# Mutating a minibinder against a lipocalin-like domain-containing protein

The target is a lipocalin-like domain-containing protein from Odoribacter.

Target sequence: MALGSHAETPEKKIIGKWYNPHTYRMSGELKGFQFKKGGKCKALGIKILDLKTWKIKDGNLIIEGDRLPQEPGEERSEYRTVEKIEILRNDSLRVLIAPPSRMGFLYVKKNKLPERQKENVSILNTQIM

Starting binder: MEEALEEISELFKKHGYDAKLARKTFRDFLKKYKDIIKDYEPEEVDEMFFSYAREVLDRKRSQ

Here is the predicted structure of the unmutated complex.
């Protein structure tokens, strides 16, 4: 075994900012998560979430924090997700929200976001209507 | 998309919401993004729907 040949740990690879490319395609919004050393994290562009911590246990990404009140009279409530890591590479992260369901979310580094589409479809709708 | 709707319906049931909410979420997604999603492959549209549906679920209170 050669020195320095060990793979980077998931905890090291996940550090940084990750964005949902599909949300970006749909609305141009930069939404996702920032994972920091020491198990702290932030929501990016998701105003209803005040995230606090993350950890990886048994291949699951565990995120904890609070959901903020959205209407008068609502209270702050707990927010917690446990999502199985399906893919974690240098620039792509895919998680499964409810195995065995195939529903999953892809996140990418900012420089891997697709080019945002122009809104020429609304012009066509105006002409059709 | 039928398979994606089924997946969302099951997730919504786990959080105490019936299939009517999942079907409404799907119709709302299609109505709002109809003109955008036609430029993408079906698998990509499914993931767009998943992202939309998660935002709906995240806004709802857990039971």
């Amino acid at each position: 075994m050669a020195l320095g040949s060990h793979a980077e740990t998931p905890e090291k690879k996940i550090i940084g900012k990750w964005y949902n490319p599909h949300t970006y395609r749909m609305s141009g919004e930069l939404k996702g998560f920032q994972f920091k050393k020491g198990g702290k994290c932030k929501a990016l562009g998701i105003k209803i979430l005040d995230l606090k911590t993350w950890k990886i246990k048994d291949g699951n990404l565990i995120i904890e924090g609070d959901r903020l009140p959205q209407e008068p009279g609502e209270e702050r409530s707990e927010y917690r997700t446990v999502e199985k890591i399906e893919i974690l590479r240098n620039d792509s992260l895919r998680v499964l929200i409810a195995p065995p369901s195939r529903m999953g979310f892809l996140y990418v580094k900012k420089n891997k976001l697709p080019e945002r589409q122009k809104e020429n479809v609304s012009i066509l709708n105006t002409q059709i209507m | 998309m039928e398979e994606a709707l089924e997946e969302i319906s099951e997730l919504f049931k786990k959080h105490g919401y019936d299939a009517k909410l999942a079907r409404k979420t799907f119709r709302d997604f299609l109505k709002k993004y109809k003109d955008i999603i036609k430029d993408y492959e079906p698998e990509e549209v499914d993931e767009m729907f998943f992202s939309y549906a998660r935002e709906v679920l995240d806004r709802k209170r857990s039971q």

All structures and binding effects described here are computed rather than measured.

## Candidate 1

Problem: Binder E10 has no steady target contact, L11 rests against target I97 and M103, and R61 forms a salt bridge with target E74. What does E10L/L11Y/R61M do?

Solution: It gives a large predicted gain and becomes the running best. Y11 keeps leucine's partners, M61 lies against target R67, and L10 makes no lasting contact. The aromatic ring may cover the hydrophobic patch better, but no single mutation can take the credit.

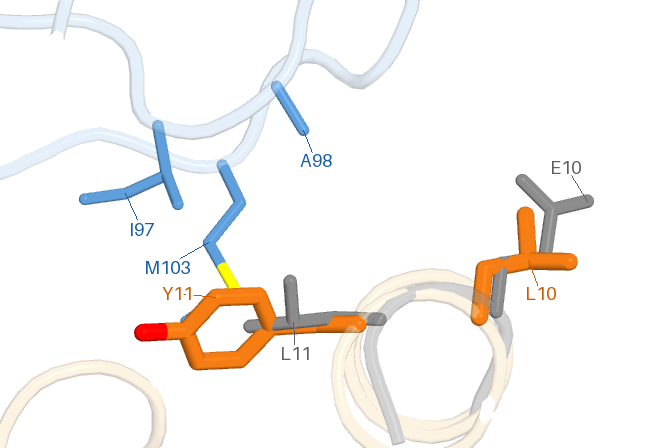
L11Y/E10L near target I97 and M103, with old side chains gray, new ones orange and target residues blue. Only one of the repeated predictions is pictured each time, with dashes for its possible hydrogen bonds; some don't hold up in repeat predictions, and the text doesn't count them.

## Candidate 2

Problem: Binder E47 bonds to target H22 and R94, M48 nestles among target H22, R25 and M26, and F50 touches target M103. How does E47A/M48Y/F50Y fare?

Solution: Computed binding goes down sharply. No reliable pose emerges, so the cause is uncertain, although alanine cannot supply glutamate's hydrogen bond or salt bridge.

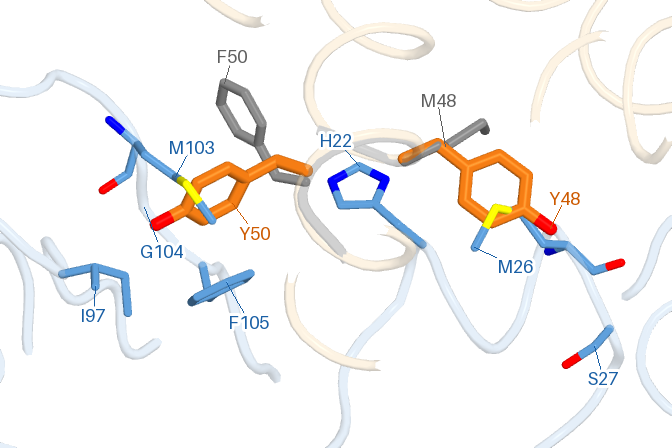
M48Y/F50Y laid onto the earlier pose, near target H22, M26 and M103.

## Candidate 3

Problem: Binder I36 touches target M26 and N120, while D58 grazes target I48, R67 and Y79. What follows from I36L/D58L?

Solution: Computed binding holds about level, and the running best stays. L36 keeps target M26, and L58 settles against target I48, L49 and Y79. This extra hydrophobic contact brings no evident net benefit.

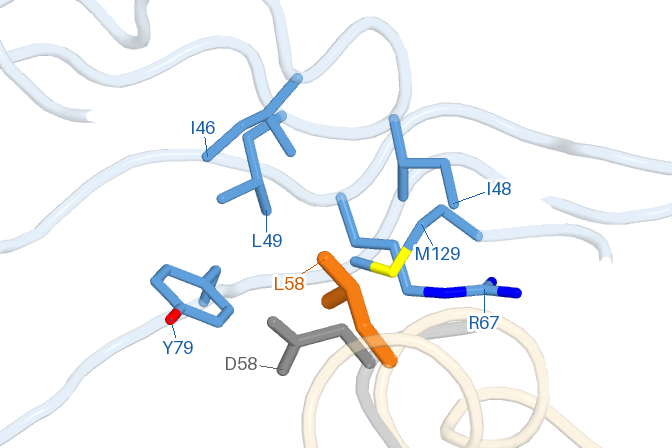
D58L beside target I48, L49, R67 and Y79.

## Candidate 4

Problem: Binder E7 hydrogen-bonds to the backbone of target M103, M48 meets target H22, R25 and M26, and K60 has no steady partner. What comes of E7Q/M48Y/K60N?

Solution: A large predicted loss follows, with no dependable pose. Suspicion falls on M48Y, shared with candidate 2, but this combination does not isolate it.

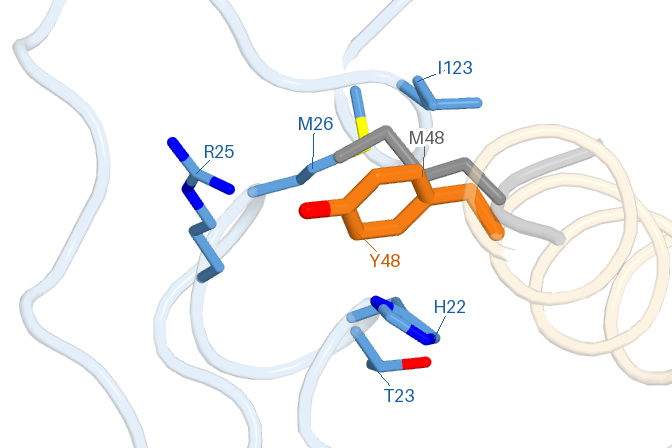
M48Y among target H22, T23, R25 and M26.

## Candidate 5

Problem: What does M48Y do alone, replacing the binder methionine that sits against target H22, R25 and M26?

Solution: The modelled interface deteriorates severely, and the binder cannot be placed with confidence. A flexible methionine probably fits against this target helix in a way that a rigid, bulky ring cannot.

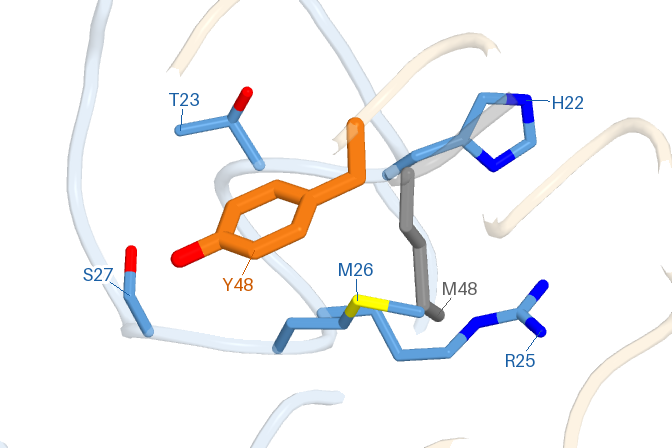
M48Y beside target H22, R25, M26 and S27.

## Candidate 6

Problem: Binder M48 contacts target H22, R25 and M26, F50 meets target M103, and D58 brushes target I48, R67 and Y79. How does M48Y/F50Y/D58L compare?

Solution: Computed binding drops steeply. Both tyrosines keep the old partners, and L58 lies against target I48, L49 and Y79. These contacts do not explain the loss, though M48Y is the likely contributor.

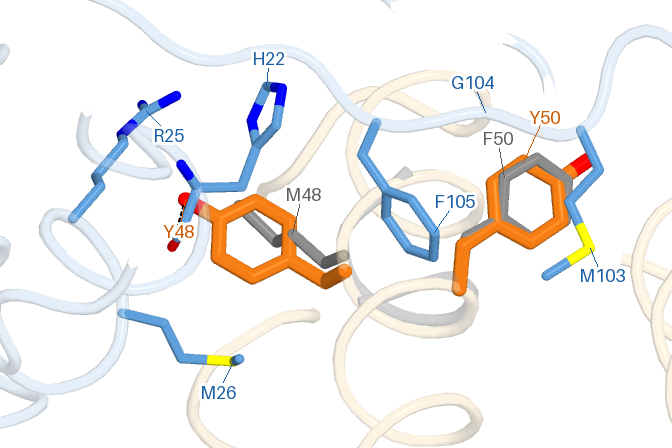
M48Y/F50Y near target H22, R25, M26 and M103.

## Candidate 7

Problem: Y40, in a binder loop, leans on target R25. What is the effect of Y40M?

Solution: The modelled interface improves, making this the running best. M40 only skims target R25, but binder I36 now reaches that arginine and binder Y52 meets target M26. The slimmer side chain may let its neighbours settle closer, outweighing the new proximity of binder E55 to the like-charged target E29.

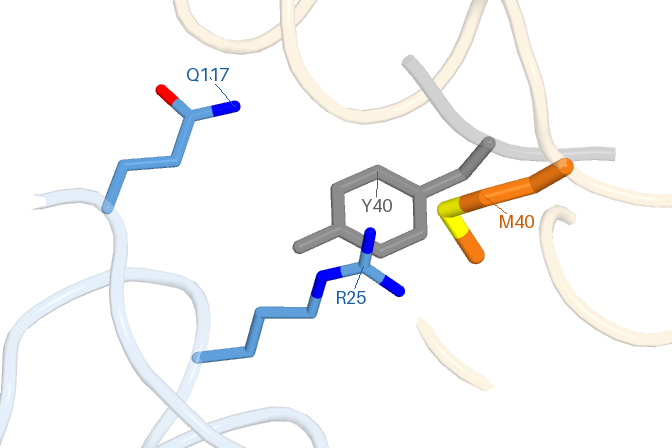
Y40M near target R25 and Q117.

## Candidate 8

Problem: With M40 in place, binder M48 still touches target H22, R25 and M26. What does M48Y do here?

Solution: The predicted loss is again large. Y48 hydrogen-bonds to target R25 but gives up target M26, and binder I36 loses its contact with that arginine. The new bond apparently cannot repay the disturbed packing.

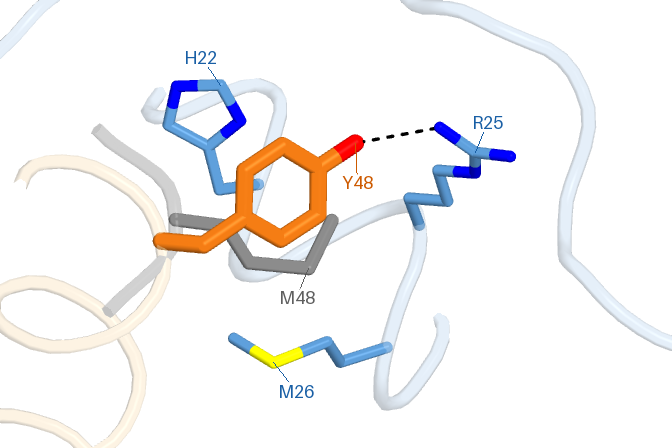
M48Y against target H22, R25 and M26.

## Candidate 9

Problem: Binder Y11 covers target I97 and M103, Y52 touches target M26, and R54 engages target F105 and Y107. What happens with Y11R/Y52F/R54E?

Solution: Computed binding falls far, leaving no trustworthy pose. Placing a charge on the hydrophobic patch, or reversing one near acidic target E83, could be responsible.

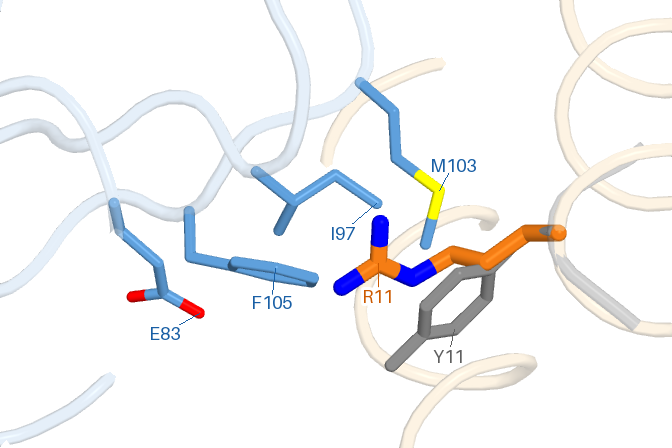
Y11R laid onto the earlier pose, near target E83, I97, M103 and F105.

## Candidate 10

Problem: Binder S62, late in the third helix, touches target I48 and Q70, with a backbone hydrogen bond to the latter. How does S62P fare?

Solution: It brings a predicted loss. P62 makes a backbone bond with target S77 instead, binder M61 leaves target R67, and binder E44 loses its salt bridge to target R25. Proline may distort the end of the helix.

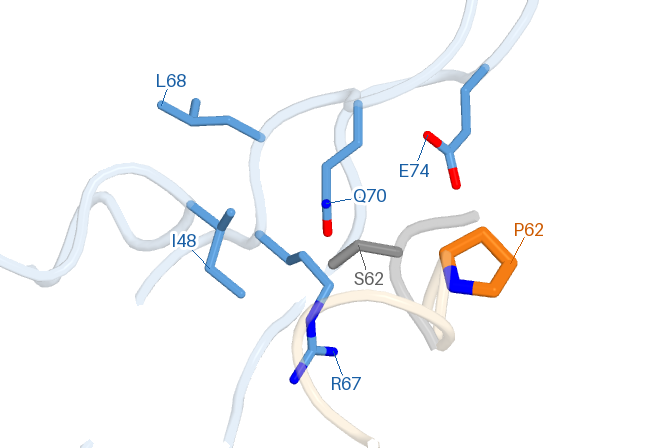
S62P near target I48, R67 and Q70.

## Candidate 11

Problem: Binder Y11 rests on target I97 and M103, and Y33 on target M26. What does Y11W/Y33H change?

Solution: Computed binding goes up, and both mutations join the running best. W11 keeps its partners and adds target F105, while H33 retains target M26. Tryptophan's broader ring plausibly covers more hydrophobic surface, although neither mutation is tested alone.

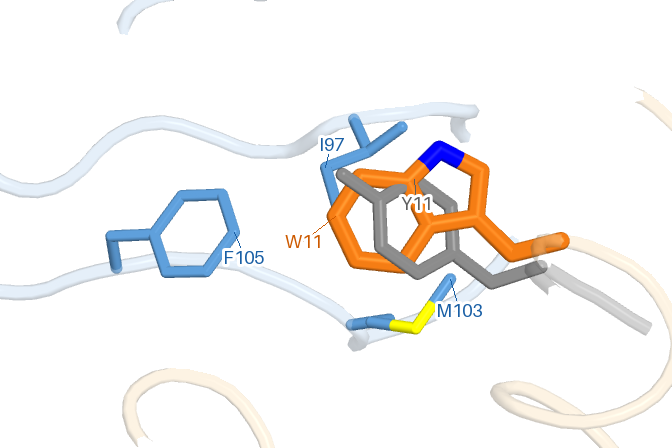
Y11W beside target I97, M103 and F105.

## Candidate 12

Problem: Binder E47 bonds to target H22 and R94, M48 meets target H22, R25 and M26, and R54 engages target E83, F105 and Y107. What comes of E47M/M48I/R54A?

Solution: The modelled interface deteriorates greatly, with no reliable placement. Removing the charges that pair with target R94 and E83 is a plausible cause, and branched isoleucine may also fit poorly.

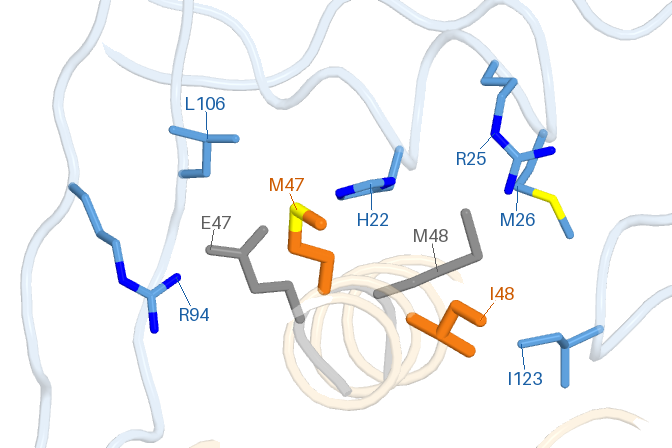
E47M/M48I near target H22, R25, M26 and R94.

## Candidate 13

Problem: Binder F49 has no steady target partner, F50 touches target M103, and R59 shares a backbone hydrogen bond with target Q70. How does F49L/F50Y/R59L compare?

Solution: The result is a large predicted loss. Y50 extends to target G104 and F105, but the binder shifts: its I8 leaves target M103, and its F29 and H33 leave target M26. Changing F49 might also disturb how the binder's helices fit together.

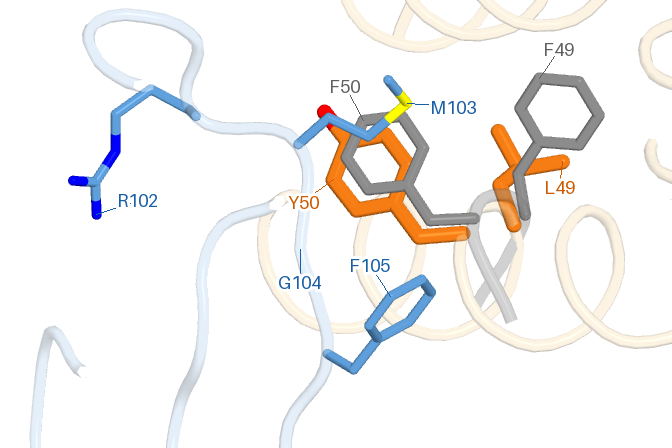
F50Y/F49L near target M103, G104 and F105.

## Candidate 14

Problem: Binder E7 hydrogen-bonds to target S101 and lies against target M103. What does E7Q do?

Solution: Computed binding is essentially unchanged, so the running best keeps E7. Glutamine makes the same contacts, suggesting that the negative charge is dispensable.

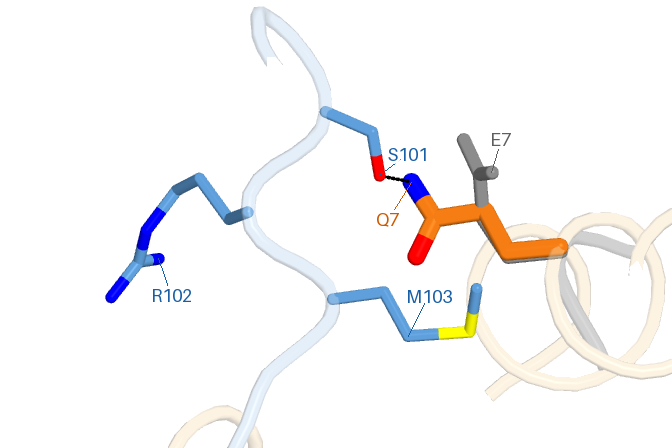
E7Q beside target S101, R102 and M103.

## Candidate 15

Problem: Binder M40 touches target R25, F50 meets target M103, and S51 hydrogen-bonds to target N20. What follows from M40L/F50L/S51G?

Solution: Computed binding goes down markedly. L50 gains neighbours in a shifted pose, but the bond to target N20 disappears, and binder I8 and W11 lose target M103. Glycine may also loosen the third helix.

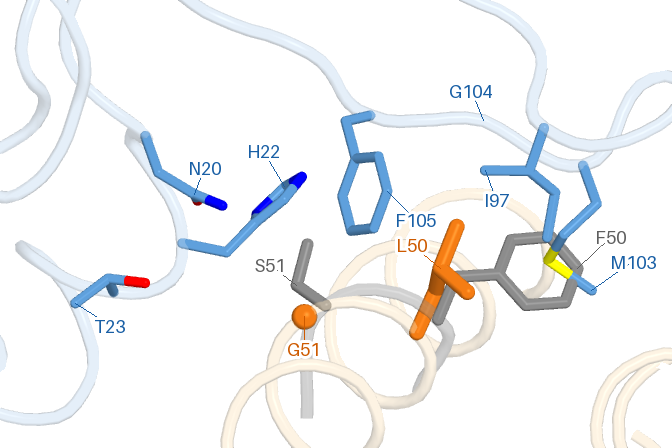
F50L/S51G near target N20, I97, M103 and F105.

## Candidate 16

Problem: Binder E7 bonds to target S101, E7 and I8 touch target M103, and F29 rests on target M26. What happens with E7L/I8Q/F29W?

Solution: The modelled interface deteriorates badly. The pose moves, and although W29 keeps target M26, L7 lacks the bond to target S101, while binder Q8 and W11 are off target M103. A polar residue at position 8 may undermine this hydrophobic cluster.

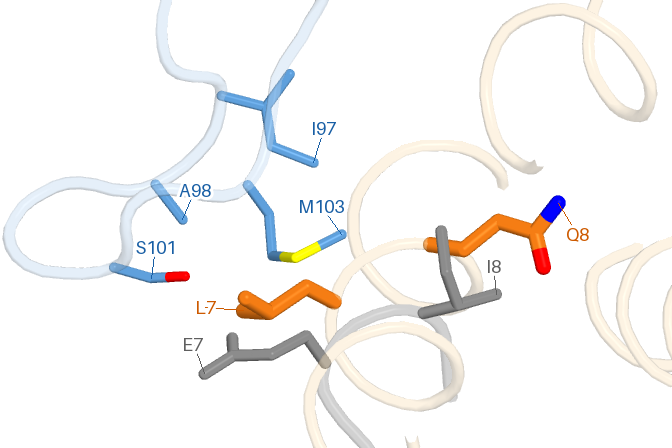
E7L/I8Q near target I97, S101 and M103.

## Candidate 17

Problem: Binder F26 has no lasting target contact, while E47 bonds to target H22 and R94. How does F26V/E47A fare?

Solution: There is a large predicted loss and no dependable pose. Alanine removes the bonding carboxylate, and valine may weaken the binder's core, but the effects cannot be separated.

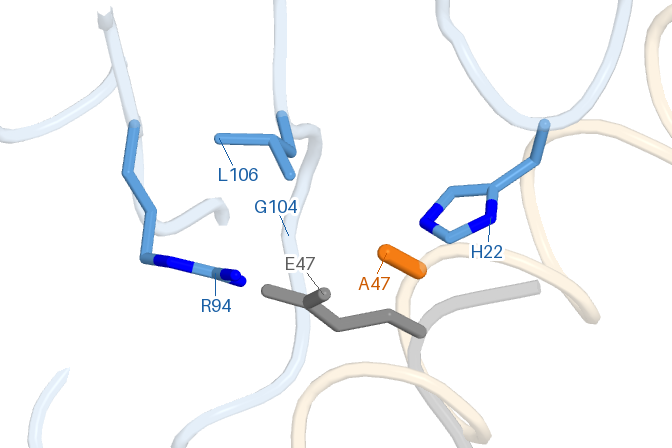
E47A near target H22, R94 and L106.

## Candidate 18

Problem: Binder E47 pairs with target H22 and R94, and M48 sits against target H22, R25 and M26. What does E47A/M48Y do?

Solution: Computed binding goes down heavily, and the binder's placement is uncertain. M48Y alone causes large losses in earlier designs, so this says little about E47A.

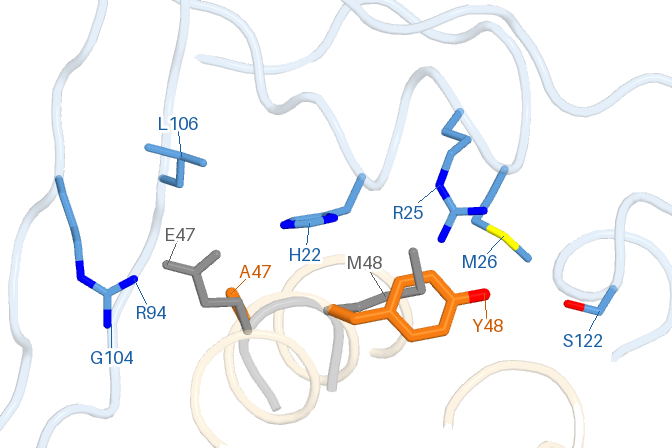
E47A/M48Y near target H22, R25, M26 and R94.

## What the predictions favor

The overall best is candidate 11, which carries E10L/L11W/Y33H/Y40M/R61M and shows a large predicted gain over the start, with a confidently modelled interface.

Final binder: MEEALEEISLWFKKHGYDAKLARKTFRDFLKKHKDIIKDMEPEEVDEMFFSYAREVLDRKMSQ

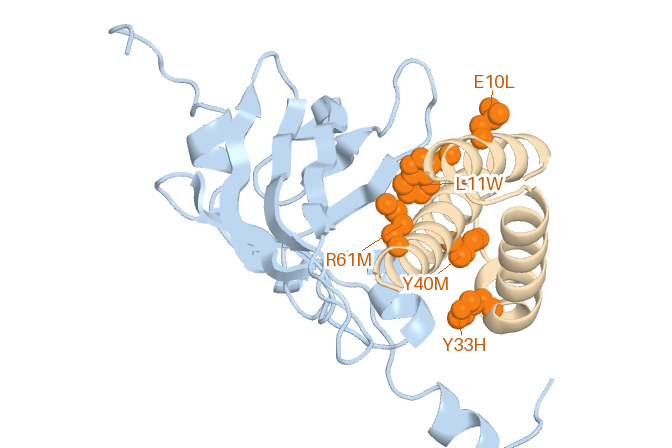
The final complex, with the target pale blue, the binder pale orange and side chains that differ from the start as orange spheres.

The predictions favor hydrophobic cover for target I97, M103 and F105, supplied by a large aromatic at binder position 11 alongside I8 and F50. Against the target helix bearing H22, R25 and M26, they favor methionine over tyrosine at binder positions 40 and 48, supported by binder F29, H33, I36 and Y52.

The favored designs also keep the polar anchors of the binder's third helix: acidic E47 for target H22 and R94, S51's hydroxyl for target N20, and basic R54 for target E83 and Y107. These anchors and F50 are only mutated in combinations, so their individual importance is inferred. Binder position 7 tolerates glutamine, and positions 36 and 58 together tolerate leucine.

The predictions argue most clearly against tyrosine at binder position 48, and also against proline at 62. They give little reason to add a local contact at the cost of existing packing on target M26 or M103.